# Fitting a minibinder to a Gemmata phage tail assembly chaperone

This site poses a mixed chemical problem. Leucines and a phenylalanine on the target's helices offer greasy surface, but they lie among charged side chains and glycine-rich loops with exposed backbone. A binder has to cover the first without leaving the polar groups stranded.

The target is a phage tail assembly chaperone from Gemmata, possibly a single domain of it: MTKDDVLRAARGKPVPFEFDGFTCLLRPLSYGERQELFAWGREHAQEQGSGLALQGRLVLMALCDETGVALLEPTDLNQFGGPLVDAIALEITRRNGLDGQGSGEPGKGQSPTTPS

The starting binder has 67 residues: NSPEEIQNEEIREMAIAMLPNLAKEFGLSEELYQKFLSILENPPLPKAFHVFLKTIVEIKRIHAARQ

Modelled complex:
């Protein structure tokens, strides 16, 4: 087992997602990717188009090939139907515990629980 | 406050800051804007990001229904 094997396992494997006949692989966001996403969002929050850009960035980070490497470039999402982008983004939040399932009670010092 | 609660509050603030441009981009009435603002101001902890993404989806759906 190599260091790369350990790090890949720690980040989580790509897992299939299916919506309305479309299939893809979604992986968990890394710690750094989550921090980068939210830092970007806060920095650009008042810019025109930032909400949709945030949604798109979430999808581009998580949608991957079988080795976990990002599959798409930003302009590729222009070809996706809006409902498909929406479904993928919401599923990513569920899989990363961003829908509140990893919530701890105040003062317990517990780690987030990943729902996926 | 836990790290998760702090992150949730930061996301809430981000979402509220993004809403005016979303409202403009999708032509939300003032009534709808205030409705979504109220939702984003009071999300169940720690669901702020999920609530925000659902809000984006609903805004897009309302806009599409008007086409």
């Amino acid at each position: 087992m190599t260091k790369d094997d350990v790090l890949r396992a720690a980040r989580g494997k790509p897992v299939p997602f299916e919506f309305d006949g479309f299939t893809c692989l979604l992986r968990p966001l890394s710690y750094g990717e989550r921090q980068e996403l939210f830092a970007w969002g806060r920095e650009h929050a008042q810019e025109q188009g930032s909400g949709l850009a945030l949604q798109g960035r979430l999808v581009l980070m998580a949608l991957c090939d079988e080795t976990g490497v990002a599959l798409l470039e930003p302009t590729d999402l222009n070809q996706f139907g809006g409902p498909l982008v929406d479904a993928i983004a919401l599923e990513i939040t569920r899989r990363n515990g961003l829908d509140g399932q990893g919530s701890g009670e105040p003062g317990k010092g517990q780690s987030p629980t990943t729902p996926s | 406050n836990s790290p998760e609660e702090i992150q949730n509050e930061e996301i809430r603030e981000m979402a509220i800051a993004m809403l005016p441009n979303l409202a403009k981009e999708f032509g939300l009435s003032e009534e709808l804007y205030q409705k979504f603002l109220s939702i984003l101001e009071n999300p169940p902890l720690p669901k702020a990001f999920h609530v925000f993404l659902k809000t984006i989806v609903e805004i897009k759906r309302i806009h599409a229904a008007r086409q």

All structures and changes in binding here come from computation, not experiment. Each design makes one change to the parent sequence, meaning the best one so far, and is compared with it.

## Helix 1 and the start of helix 3

M18S is predicted to be strongly unfavorable for binding. In the parent sequence, M18 of binder helix 1 lies across target G41, A45, S50 and L54, whereas the serine design yields no reliable bound structure. Small target residues leave a space that methionine can fill, and serine is probably too short and polar for it.

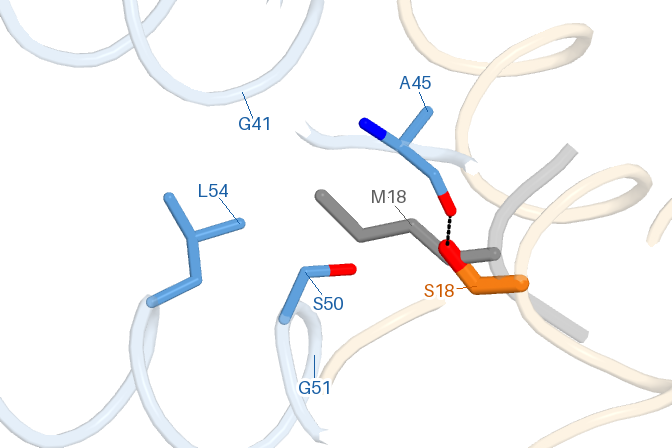
M18S near target G41, A45, S50 and L54, with the old side chain gray, the new one orange and the target's residues blue. These views use one predicted model apiece and draw its polar contacts as dashes; a bond that most other predictions lack is treated as absent in the text.

For H50L, in binder helix 3, the computed verdict is neutral. Histidine hydrogen-bonds to target T93 and rests against D99, while leucine only touches T93. Binder L53 also trades target A89 and T93 for Q55. The histidine's hydrogen bond appears dispensable, but leucine offers no advantage and is not adopted.

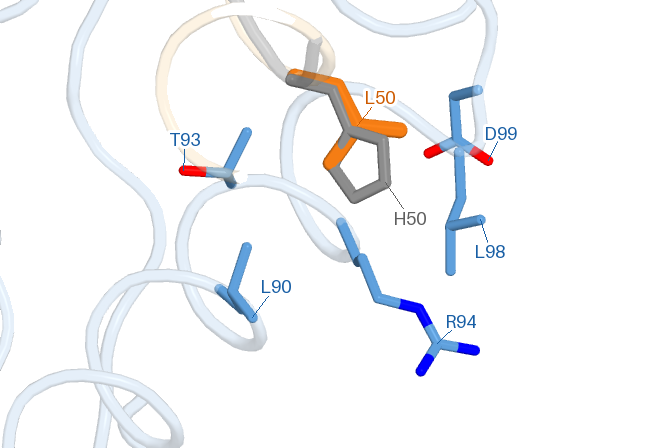
H50L with target L90, T93, R94, L98 and D99.

The binder with E4Y should bind about as avidly as the parent sequence. Neither residue at this early helix 1 position holds a lasting contact with the target, although binder K47 picks up target G100. An aromatic ring presumably adds little without a surface to cover, and E4 stays.

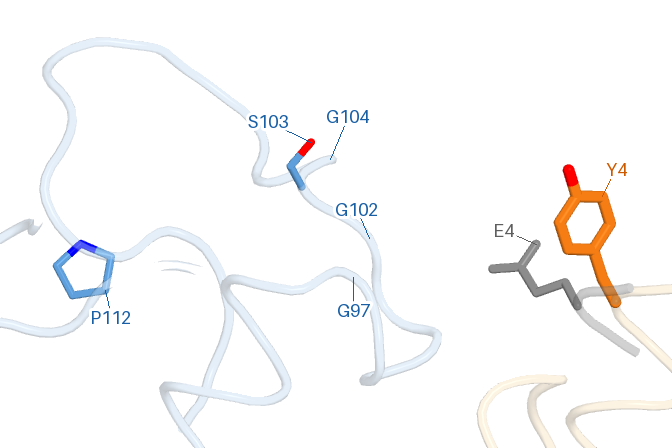
E4Y with target G97, G102, S103, G104 and P112.

The H50G variant probably binds far better. The histidine contacts with target T93 and D99 give way to a hydrogen bond between the backbones of G50 and target L98. Binder K47 gains target G100 and binder K54 forms a salt bridge with D99, while binder F49 loses T93 and L53 loses both A89 and T93. Removing the side chain may let the target's loop approach the binder's main chain, which would also explain why leucine did not help. H50G enters the parent sequence.

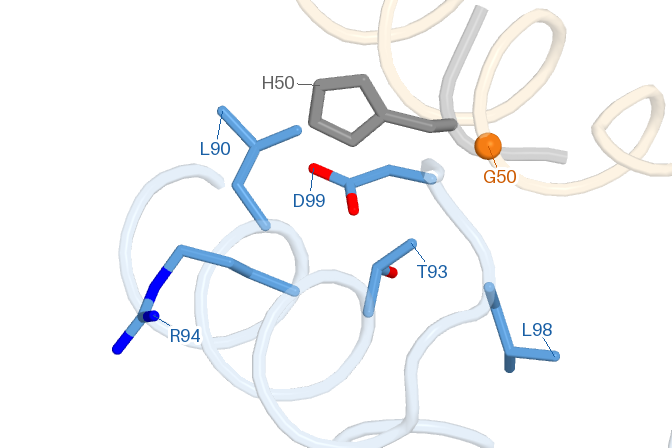
H50G with target L90, T93, R94, L98 and D99.

With N21F applied, binding is presumably maintained. Binder N21 hydrogen-bonds to the backbone of target Q46 and E47 and touches Q48. Phenylalanine lies against all three without those bonds, and the bridge from binder K54 to target D99 disappears. Broader contact may offset the polar losses, but with no net gain N21 remains.

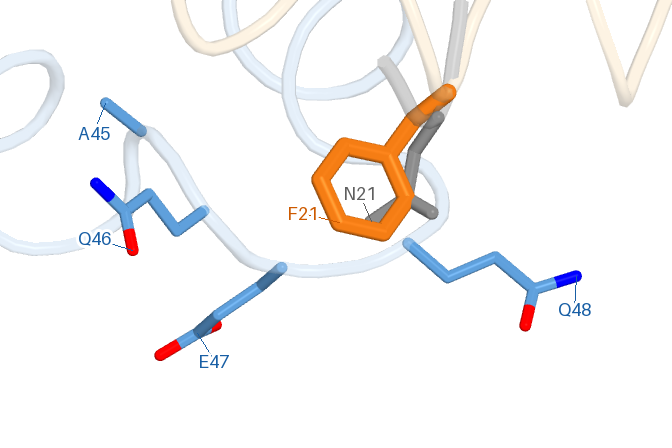
N21F beside target A45, Q46, E47 and Q48.

## The face of helix 3 and the middle of helix 1

V57A is predicted to be favorable. In binder helix 3, valine touches target D86 and L90, and alanine keeps only D86. Elsewhere, binder L45 reaches target Q101 and F49 regains T93. A smaller side chain may let the helix settle more comfortably, and alanine also suits a helix better than branched valine does. The parent sequence now carries H50G and V57A.

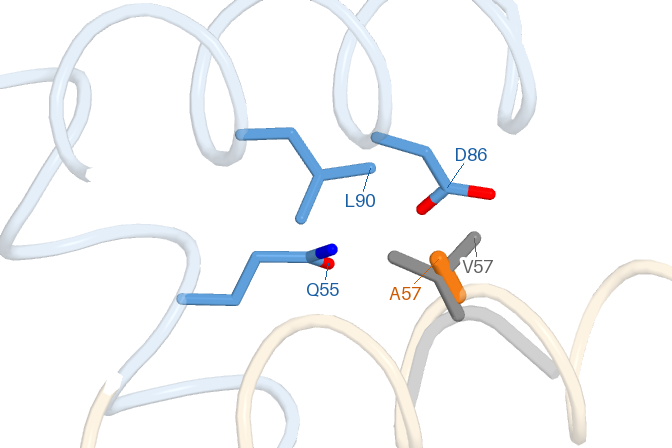
V57A with target Q55, D86 and L90.

For M14Q, the computed verdict is a large loss. M14 of binder helix 1 covers target G41, R42 and L54, but with glutamine no trustworthy complex emerges. The two side chains have similar lengths, so the likely trouble is a polar amide where the target offers nonpolar surface.

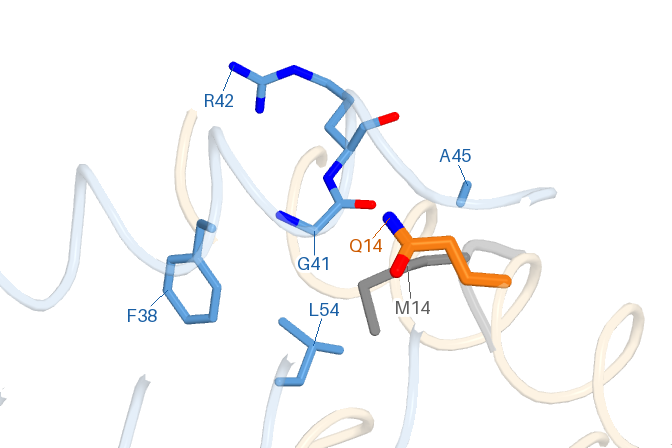
M14Q with target F38, G41, R42, A45 and L54.

The binder with L53I should bind about as avidly as the parent sequence. In helix 3, leucine meets target Q55 and L58, while isoleucine keeps L58 and exchanges Q55 for A89 and L90. This stretch seems to accept either hydrophobic shape, and L53 is retained.

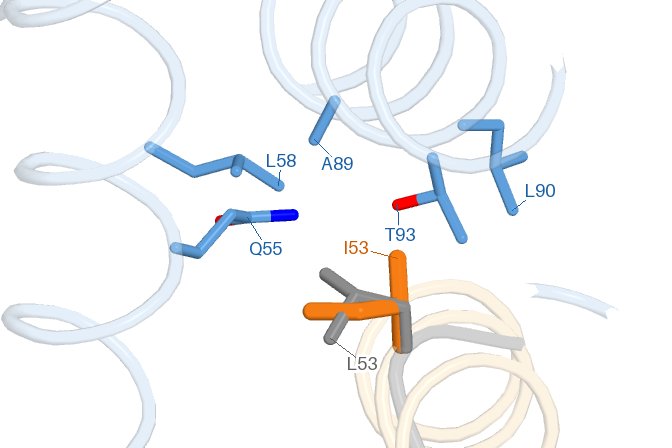
L53I among target Q55, L58, A89, L90 and T93.

The A57L variant probably binds much worse. Leucine adds target L90 to alanine's contact with D86, and binder L53 shifts from target L58 to T93. Binder L22 loses target G51, and L45 loses Q101. The extra bulk may prop the helix away, so that a local contact comes at the expense of the wider fit.

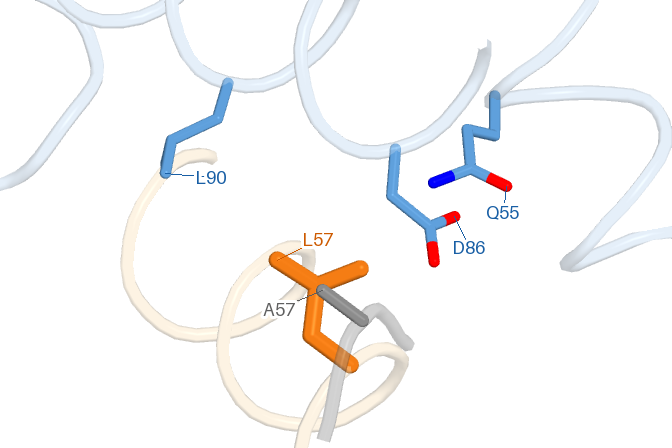
A57L with target Q55, D86 and L90.

With M14I applied, binding is presumably reduced. Isoleucine still touches target G41 and R42 but misses L54. Binder Q7 also loses its hydrogen bond to target Q35, and L45 loses Q101. Together with the glutamine result, this suggests that position 14 needs both nonpolar character and methionine's reach.

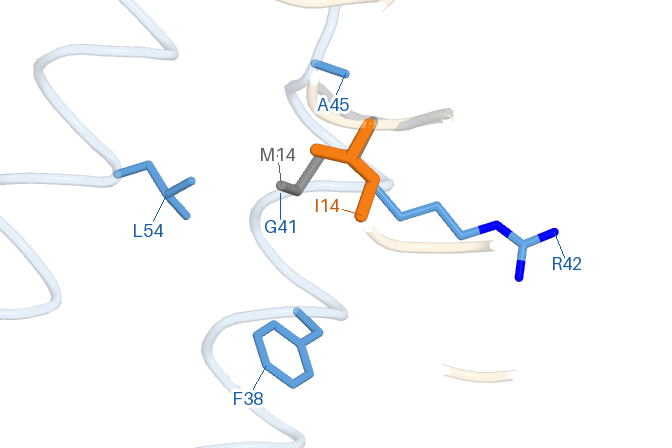
M14I with target F38, G41, R42, A45 and L54.

F49V is predicted to be strongly unfavorable. At the start of binder helix 3, the ring of F49 contacts target L37, F38, L58, T93 and L98, of which valine keeps only F38 and L98. Binder L53 picks up T93, but M18, L22 and L45 lose target L54, G51 and Q101, respectively. Valine likely leaves this hydrophobic pocket underfilled, unsettling the surrounding interface.

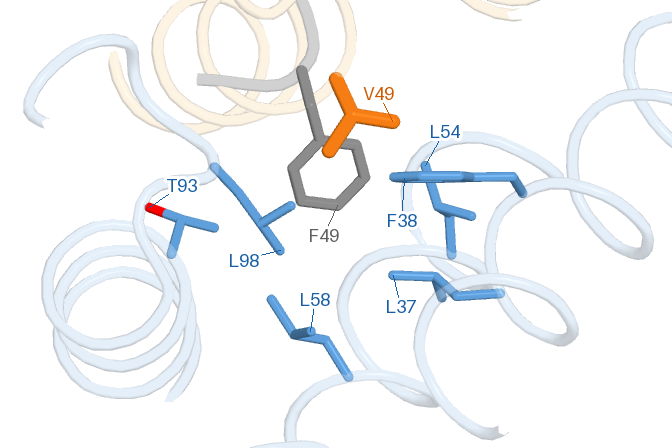
F49V with target L37, F38, L54, L58, T93 and L98.

## The rim and the helical faces it surrounds

For K60R, toward the end of binder helix 3, the computed verdict is neutral. Both residues form a salt bridge with target D86 and a hydrogen bond with Q55. Arginine touches G82 in place of L52, while binder L22 moves from target G51 to L52. Either positive side chain seems adequate, so K60 stays.

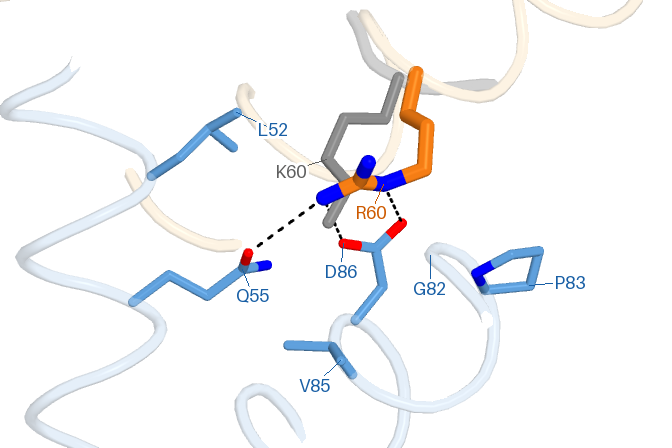
K60R with target L52, Q55, G82 and D86.

The binder with L22E should bind less avidly than the parent sequence. L22 of helix 1 rests on target G51, and glutamate keeps that contact while adding a hydrogen bond to its backbone. Binder F52 also gains G51, but E25 loses its bond to the backbone of target G49. The new bond may not repay the cost of shielding a polar group from water.

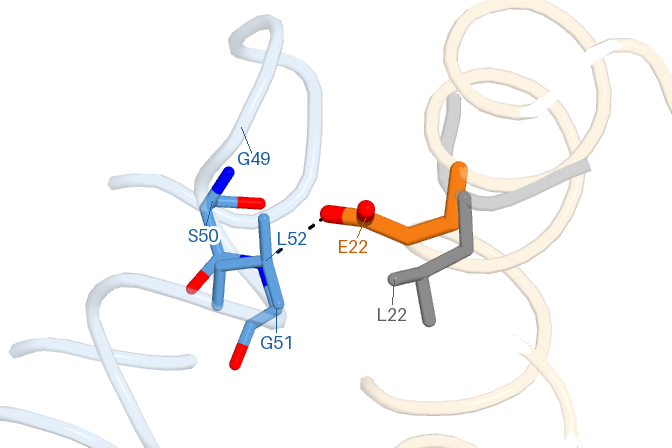
L22E beside target G49, S50, G51 and L52.

The M14P variant probably binds far worse. No dependable bound arrangement is found to replace methionine's contacts with target G41, R42 and L54. Proline lacks the reach that this position appears to need, and without a backbone NH it may also distort helix 1.

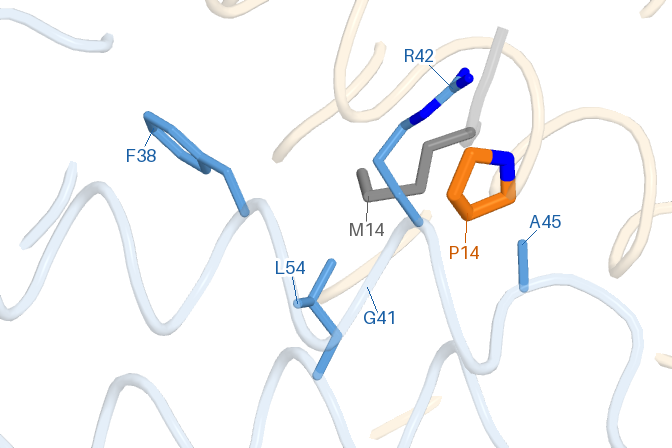
M14P laid onto the earlier design's pose, with target F38, G41, R42, A45 and L54.

With A57M applied, binding is presumably much reduced. Like leucine, methionine touches target L90 as well as D86. Binder L53 gains target A89 and T93, but Q7 loses its bond to target Q35, L22 loses G51 and L45 loses Q101. Even a flexible side chain seems too large here, in keeping with the computed preference for alanine over valine and leucine.

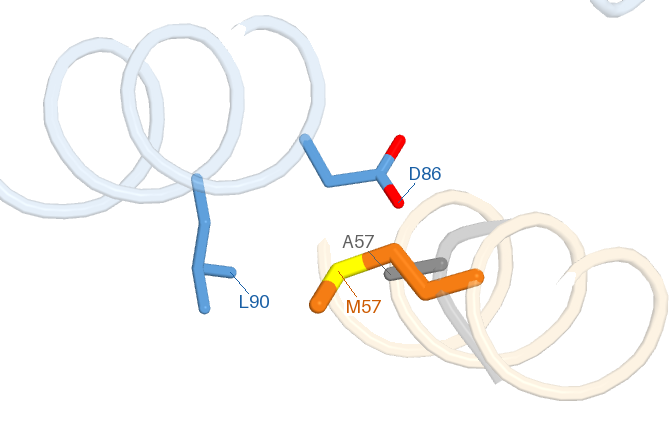
A57M with target D86 and L90.

K47A is predicted to have little effect. From the binder loop before helix 3, lysine lies along target L98, D99 and G100. Alanine touches only D99, and binder L45 loses target Q101. These loop contacts apparently contribute little, though removing them brings no benefit and K47 remains.

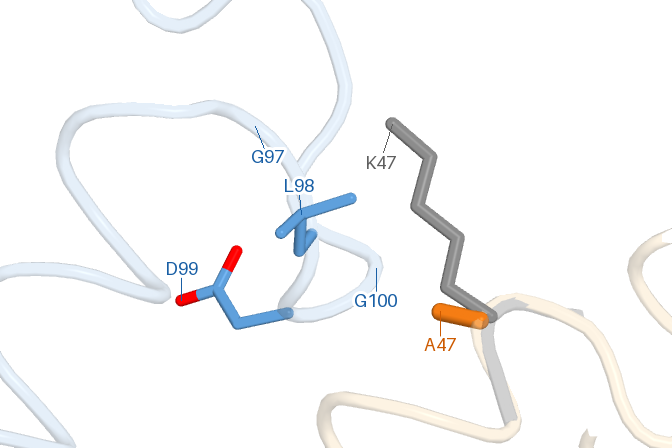
K47A beside target G97, L98, D99 and G100.

For I11K, the computed verdict is a large loss. Both side chains at this helix 1 position touch target F38, but with lysine, binder Q7 loses F38 and its hydrogen bond to Q35, and L45 loses target Q101. A flexible, charged residue probably covers the aromatic ring less well than compact isoleucine.

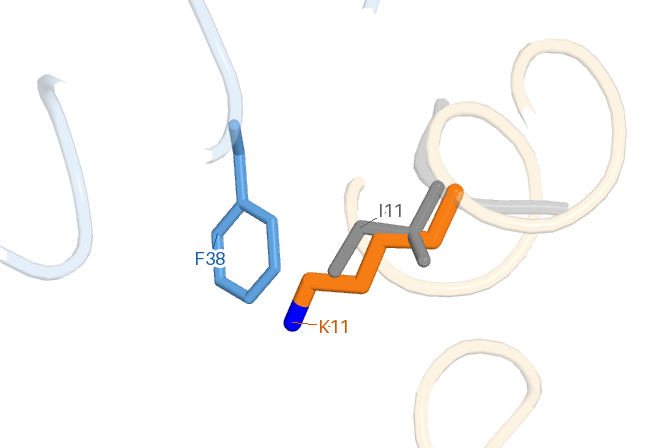
I11K next to target F38.

The binder with L22Q should bind far less avidly than the parent sequence. Leucine's contact with target G51 has no counterpart, since the design gives no credible complex. Both polar replacements fare poorly, which points to a need for nonpolar surface here. The contacts do not explain why glutamine fares worse than glutamate.

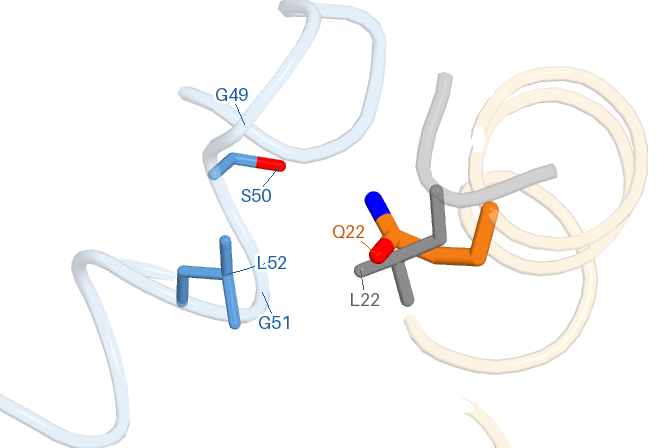
L22Q beside target G49, S50, G51 and L52.

## The interface as a whole

The best design carries H50G and V57A. It has a confidently modelled interface and is predicted to bind far better than the starting binder: NSPEEIQNEEIREMAIAMLPNLAKEFGLSEELYQKFLSILENPPLPKAFGVFLKTIAEIKRIHAARQ

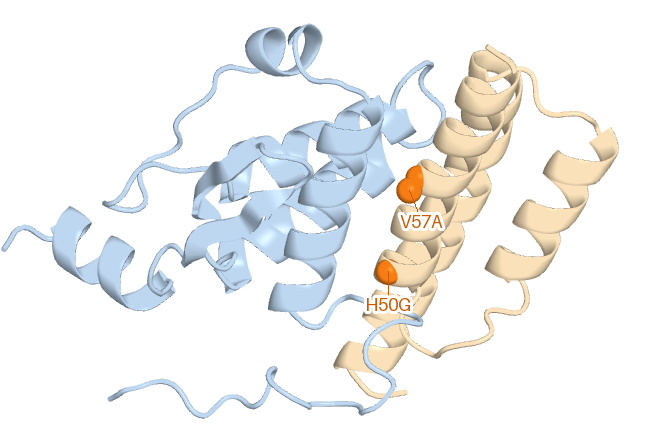
The whole final complex, with the target pale blue, the binder pale orange and the positions changed from the start as orange spheres.

The predictions favor a hydrophobic center. Binder F49 supplies a large ring for the pocket around target L37, F38, L58 and L98. On helix 1, I11 covers target F38, the long side chains of M14 and M18 stretch from G41 to L54, and L22 rests on G51. The shorter or more polar replacements tried at these positions all weaken predicted binding, as does proline at 14.

On helix 3, the predictions favor leaving room: glycine at 50, where the backbone meets target L98, and alanine at 57, opposite target D86. Bulk at 57 is best avoided even when it adds a contact. Position 53 accepts leucine or isoleucine, and position 60 accepts lysine or arginine to pair with target D86. Binder positions 4, 21 and 47 tolerate the changes tried, with no predicted gain.